# Editing a nanobody against the helical face of NblA

The surface this nanobody covered on the cyanobacterial phycobilisome degradation protein NblA was mostly helical, with a loop alongside. It mixed leucine, methionine and phenylalanine side chains with polar and charged ones. Every structure here was computed, and every verdict on binding came from assessing those models, not from measurement.

Target sequence: MMTPQVSAPQLSIEQIVLEIFSTRRITRTDRRRLMSMLLAKDFLSSEEQNSINRMFESLRQGAIRVVD

Starting nanobody: EVQLLESGGGLVQPGGSLRLSCAASGRNLNVYIMAWFRQAPGKERELVSEIDLLGSTKYADSVKGRFTISRDNSKNTLYLQMNSLKPEDTAVYYCNAKNFLEPDDDGYWGQGTLVTVSS

A model of the two together, with the target as the first chain:
């Protein structure tokens, strides 16, 4: 029994946000990737919107560091 | 990719009121910081009011207590209620949408709507 490896060309919004929270860092690549995904969608699910809102709040409060 | 169109400007006497609207087309505005800016003739563009993703608002000192920013995400529309208008409020008012993930990006701008407050 093997754990599936995530090898898809893109991650979900929730996966990227979870990774950012776990490292407490958001890179330029993360920002670019998230924005590209957001612009590609006509709407966000409630869960996706909640994740984005939490990330915005964390950036505003300084709980996540912006790194290059 | 996001198009913003302001409306609701016009000529009003001091003490009057106007409500500006900014309709967005294309994308949902739920992930943008929205703002109103204004520019009077011969002056630099200045921030009037801002509303973030969580509904938190900011106002320029010159408009506090007189102007109210709000947004209706179901209609993809930003509003500015302007009360107790003064001649110094005369300006072209612009709608702005900024992506909080790209702080160096100026965002998207509307064409502007003219507000004239005659003394």
């Amino acid at each position: 029994m093997m754990t599936p490896q995530v090898s898809a060309p893109q991650l979900s919004i929730e996966q990227i946000v979870l990774e950012i929270f776990s490292t407490r860092r958001i890179t330029r690549t993360d920002r670019r990737r998230l924005m590209s995904m957001l612009l590609a969608k006509d709407f966000l699910s409630s869960e996706e919107q909640n994740s984005i809102n939490r990330m915005f709040e964390s950036l505003r409060q300084g709980a996540i560091r912006v790194v290059d | 990719e996001v198009q913003l169109l302001e409306s609701g400007g016009g000529l009003v006497q001091p003490g009057g009121s106007l409500r500006l609207s900014c309709a967005a087309s294309g994308r949902n505005l739920n992930v943008y910081i929205m703002a109103w800016f204004r520019q009077a003739p011969g002056k630099e563009r200045e921030l009037v009011s801002e509303i973030d993703l969580l509904g938190s608002t900011k106002y320029a000192d010159s408009v506090k207590g007189r102007f109210t920013i709000s947004r209706d995400n179901s209609k993809n529309t930003l509003y500015l209620q302007m009360n107790s208008l003064k001649p110094e409020d005369t300006a072209v008012y612009y709608c702005n949408a900024k992506n909080f993930l790209e702080p160096d990006d100026d965002g998207y701008w509307g064409q502007g709507t003219l507000v004239t407050v005659s003394s």

Numbering runs sequentially along each chain, without an antibody numbering scheme. All edits were to the binder, and each variant was compared with the working design, the best one up to that point.

## Y32N

Y32N, in CDR1, made the nanobody a much poorer predicted binder. The tyrosine had rested against target M35, and with asparagine the complex could not be modelled reliably. A small polar amide was probably a weak substitute for an aromatic ring beside methionine.

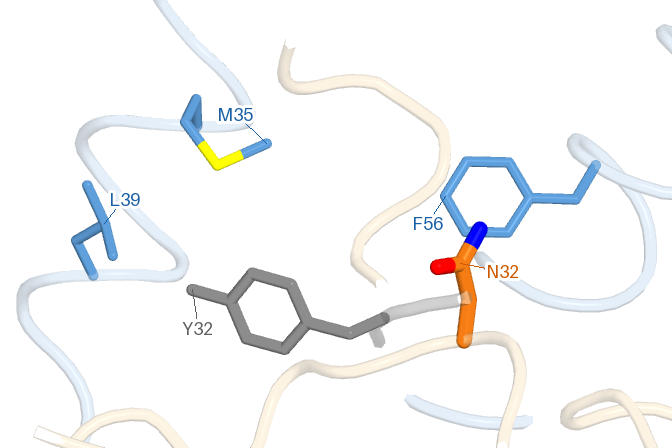
Y32N near target M35, L39 and F56, with the old side chain in gray, the new one in orange and target residues in blue. These views use one predicted model apiece and draw its polar contacts as dashes; some don't hold up in repeat predictions, and the text doesn't count them.

## Y32S, D52L, N99Q and F100M

Combining Y32S, D52L, N99Q and F100M also gave a far poorer predicted binder, with no dependable docking. Binder Y32 and N99 had touched target M35. Binder D52 had formed a salt bridge with target R60, which leucine cannot do, and F100 had lain against target I52, M55, F56 and L59. Any of these changes could have contributed.

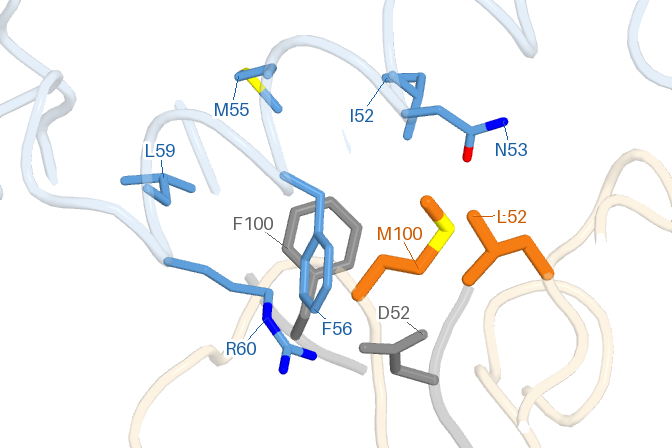
F100M and D52L with target I52, N53, M55, F56, L59 and R60.

## L53M

The CDR2 edit L53M produced a poorer predicted binder. Both leucine and methionine contacted target F56, so the contacts did not explain the drop. The branched, less flexible leucine may simply have fitted the ring better.

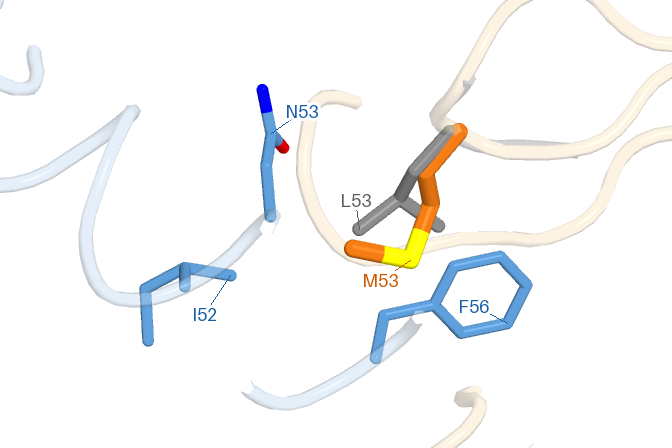
L53M beside target I52, N53 and F56.

## L54W and S56T

With L54W and S56T in CDR2, the variant was a much poorer predicted binder and had no trustworthy placement. Binder L54 had nestled against target N53, F56 and E57, while binder S56 made no consistent contact. Crowding by tryptophan was a plausible cause, though it was not tested alone.

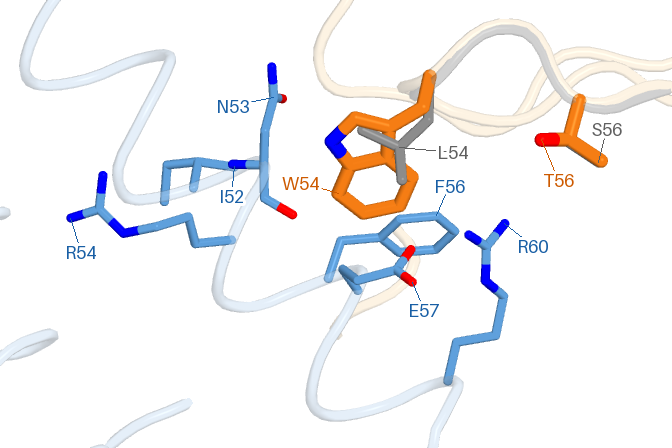
L54W and S56T laid onto the earlier design's pose, near target N53, F56, E57 and R60.

## L54P and F100M

L54P together with F100M yielded a poorer predicted binder, whose position on the target was uncertain. Both original side chains had touched target F56. Proline restricts the backbone and methionine lacks a flat ring, so either could have disturbed that packing.

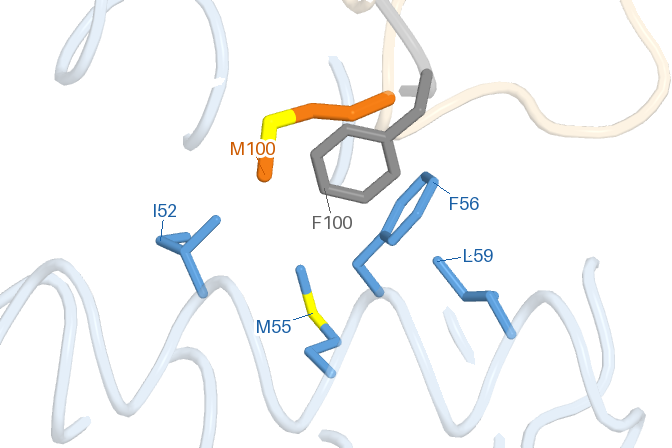
F100M with target I52, M55, F56 and L59.

## D52T and E102D

The variant carrying D52T and E102D was a poorer predicted binder, again without a reliable model. Threonine removed the charge that had paired with target R60, whereas binder E102, in CDR3, had only grazed target M35. The missing charge seemed the likelier cause, but the edits were not separated.

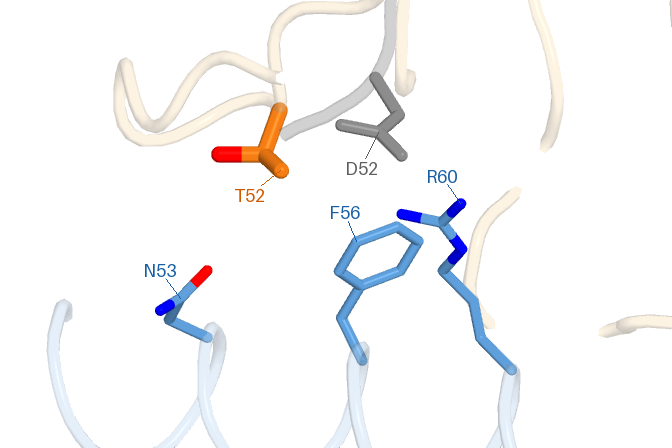
D52T near target N53, F56 and R60.

## N30S and V31F

N30S and V31F, both in CDR1, gave a better predicted binder. Binder N30 had hydrogen-bonded to target Q49; serine kept such a bond and added one through the backbone. Phenylalanine, like valine, lay against target L38 but offered more nonpolar surface. Either edit could have helped, and both entered the working design.

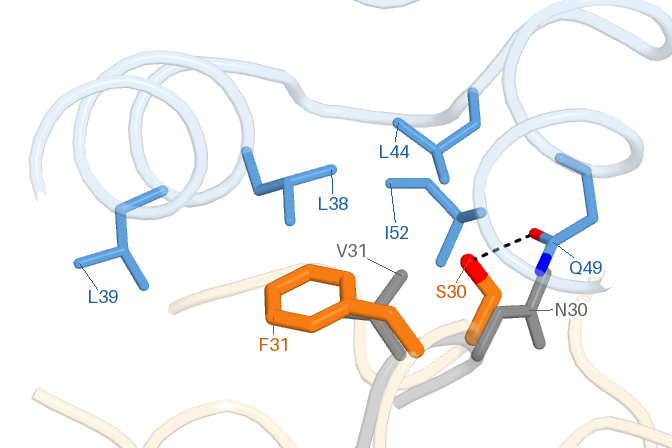
V31F and N30S with target L38, L39, L44, Q49 and I52.

## N28E and S30T

Adding N28E and S30T made for a far poorer predicted binder that could not be placed with confidence. Binder N28 had skimmed the target loop from K41 to L44. Glutamate might have been repelled by target D42, or threonine's extra methyl group might have upset the bonds to target Q49.

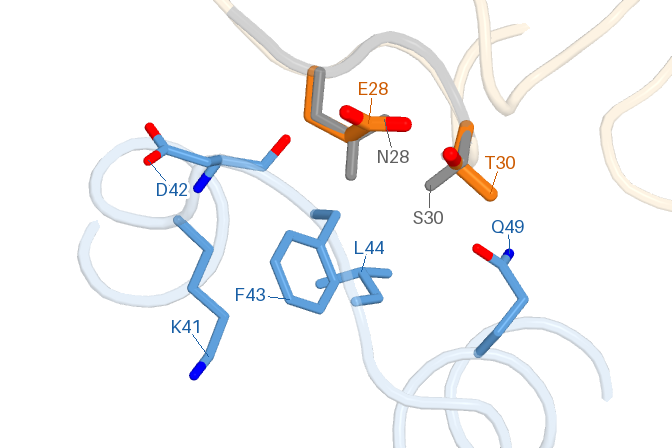
N28E and S30T laid onto the earlier design's pose, beside target K41, D42, F43, L44 and Q49.

## S30P and F100Y

S30P paired with F100Y was a much poorer predicted binder, and its docking was unresolved. Proline has neither the hydroxyl nor the backbone NH of serine, which had bonded to target Q49. Tyrosine introduced a hydroxyl where binder F100 had met nonpolar side chains. This variant alone could not distinguish the two effects.

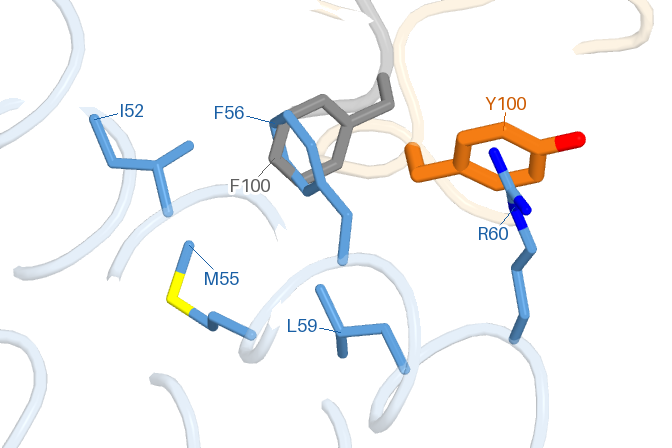
F100Y with target I52, M55, F56, L59 and R60.

## F100Y

On its own, F100Y was a better predicted binder and became the working design. That pointed to proline as the problem in the previous pair. The tyrosine left target I52 and M55, stayed against F56 and L59, and gained packing and a hydrogen bond with R60.

The whole nanobody settled differently. Binder F31 reached target M35 and L39, and binder E50 formed a salt bridge with target R60. Meanwhile binder S30 lost its bonds to target Q49, and binder D52 left target F56. The gain may therefore have reflected the new arrangement as much as the hydroxyl itself.

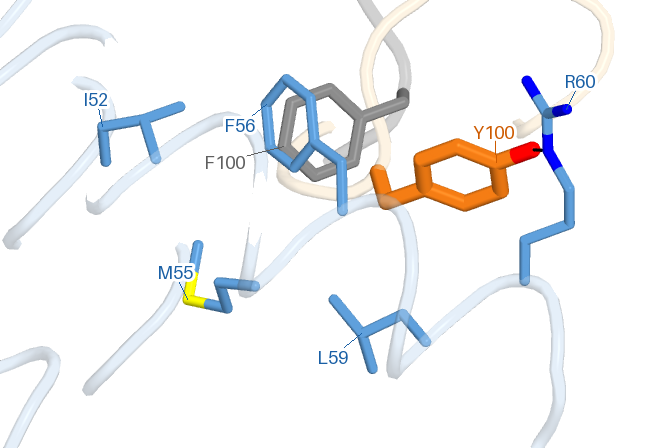
F100Y shown against target I52, M55, F56, L59 and R60.

## N28V

N28V turned this working design into a far poorer predicted binder. Asparagine and valine each only brushed target D42, so valine gained no real packing in this arrangement. The contacts left the size of the loss unexplained.

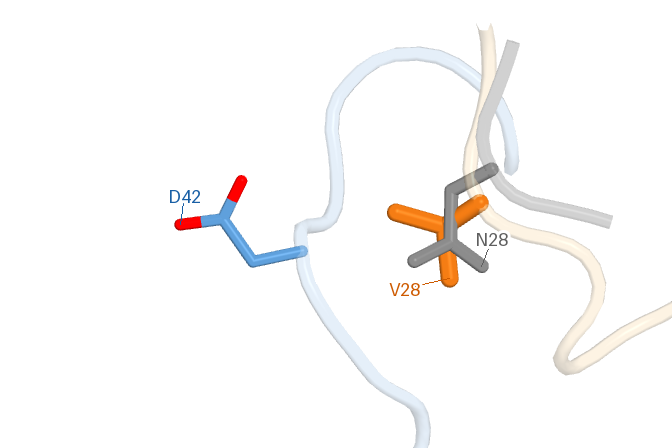
N28V next to target D42.

## D52T, L53R, Y100R and E102I

Together, D52T, L53R, Y100R and E102I gave a much poorer predicted binder with no credible pose. In the working design, binder D52 and L53 had hydrogen-bonded to target N53, binder L53 and Y100 had flanked target F56, and binder E102 had touched target M35. Two arginines probably suited this nonpolar patch badly, especially near target R60, but no edit was isolated.

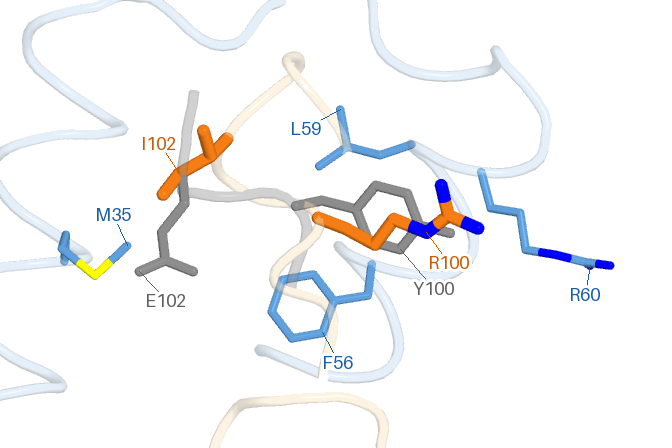
Y100R and E102I with target M35, F56, L59 and R60.

## N28V, M34L, N99S and Y100F

The combination of N28V, M34L, N99S and Y100F was a better predicted binder, and all four edits were carried forward. The nanobody moved again, and the restored F100 lay against target I52, M55, F56 and L59. Binder S99 touched target M35, where N99 had been touching F56. Binder position 34 made no consistent contact with either side chain.

Binder S30 regained its bonds to target Q49, and binder R27 went from resting on target L39 to bonding with its backbone. The salt bridge from binder E50 was lost, as was the contact of binder F31 with target L39.

Binder V28 now sat against target D42, F43 and L44. Since N28V alone had done badly, its value apparently depended on the accompanying edits, perhaps because they brought it closer to that loop.

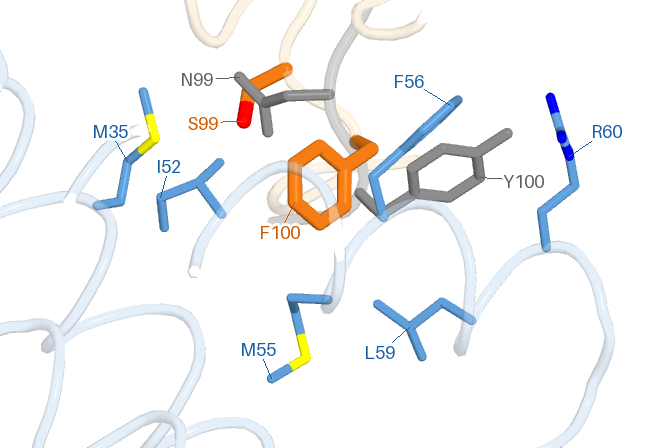
Y100F and N99S with target M35, I52, M55, F56, L59 and R60.

## L53H, F100M, L101Y and E102L

L53H, F100M, L101Y and E102L resulted in a far poorer predicted binder, whose orientation could not be established. Binder L53 and F100 had shared target F56, binder L101 had fitted against target R31, L34 and M35, and binder E102 had touched M35. Histidine's polarity, the lost phenyl ring and tyrosine's bulk were all possible causes.

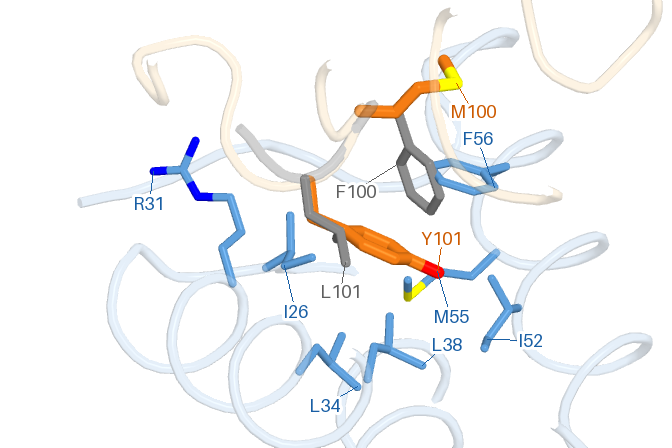
L101Y and F100M among target I26, R31, L34, L38, I52, M55 and F56.

## L54K and L101I

With L54K and L101I, the nanobody was a much poorer predicted binder. Lysine formed a salt bridge with target E57 but gave up leucine's contacts with target N53 and F56. Isoleucine kept target R31, L34 and M35 and also reached M55. An exposed salt bridge may have been poor compensation for lost packing, although isoleucine's different branching could also have mattered.

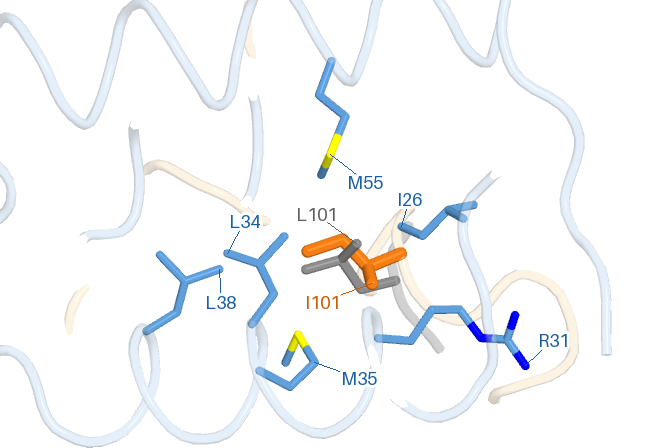
L101I with target I26, R31, L34, M35, L38 and M55.

## Y108D

Y108D, in CDR3, left the nanobody about as good a predicted binder as before, and it was not kept. Neither side chain engaged the target consistently, which probably explained why such a large chemical change mattered so little.

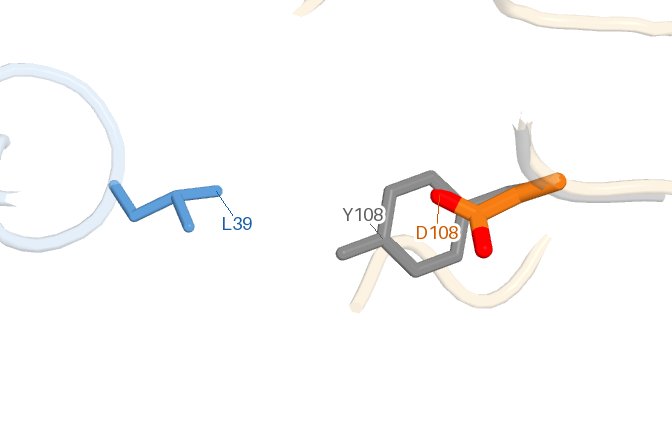
Y108D with target L39.

## V28N, F31V, I33T and L54Q

V28N, F31V, I33T and L54Q added up to a far poorer predicted binder. Asparagine only skimmed the target loop that binder V28 had leaned on. Binder V31 kept target L38 and gained I52, but lost M35 and L44. Binder T33 hardly reached target F56, which I33 had pressed against, and binder Q54 retained only target N53. Nonpolar contact thinned in several places at once, so no single edit could be blamed.

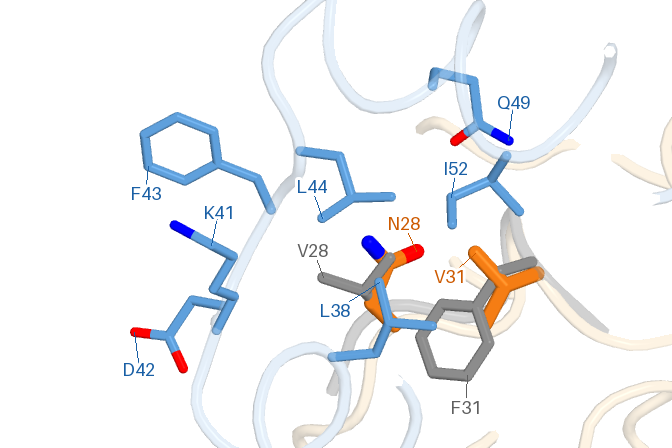
F31V and V28N with target L38, K41, D42, F43, L44, Q49 and I52.

## The resulting design

The best design overall came from the N28V, M34L, N99S and Y100F variant. It differed from the start by N28V, N30S, V31F, M34L and N99S. It was a far better predicted binder than the starting nanobody, and its interface was modelled with confidence.

Final sequence: EVQLLESGGGLVQPGGSLRLSCAASGRVLSFYILAWFRQAPGKERELVSEIDLLGSTKYADSVKGRFTISRDNSKNTLYLQMNSLKPEDTAVYYCNAKSFLEPDDDGYWGQGTLVTVSS

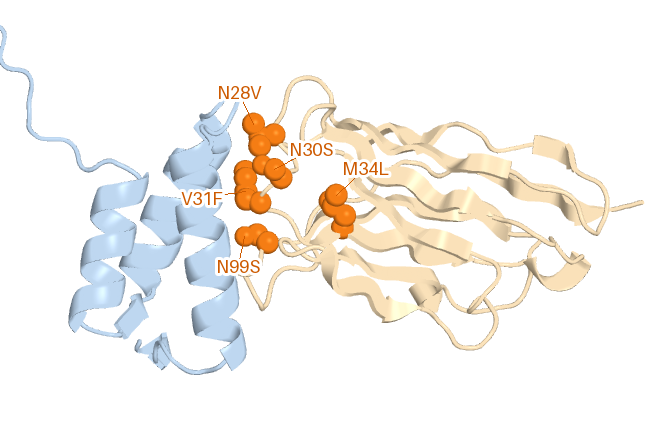
The whole final complex, with the target in pale blue, the binder in pale orange and side chains that differ from the start as orange spheres.

## What this target wants from a binder

The predictions favored nonpolar cover around target F56, supplied by binder I33, L53, L54 and an aromatic ring at 100. Phenylalanine there served in the final arrangement, while tyrosine supported a shifted one. Around target L34, M35 and L38, they favored designs with binder L101 and F31. Valine at binder 28 suited the target loop only in combination with other edits.

Polar contacts bordered this core: binder R27 with the backbone of target L39, the small S30 with target Q49, and the acidic D52 with target R60.

The predictions argued against proline at binder 30, methionine at 53 and swapping Y32 for a small polar residue. Every variant that replaced binder D52, L54 or L101, or removed the ring at 100, was also a poorer predicted binder, though always with other edits present. The safest reading is to preserve the nonpolar core and avoid trading it for charged or polar contacts.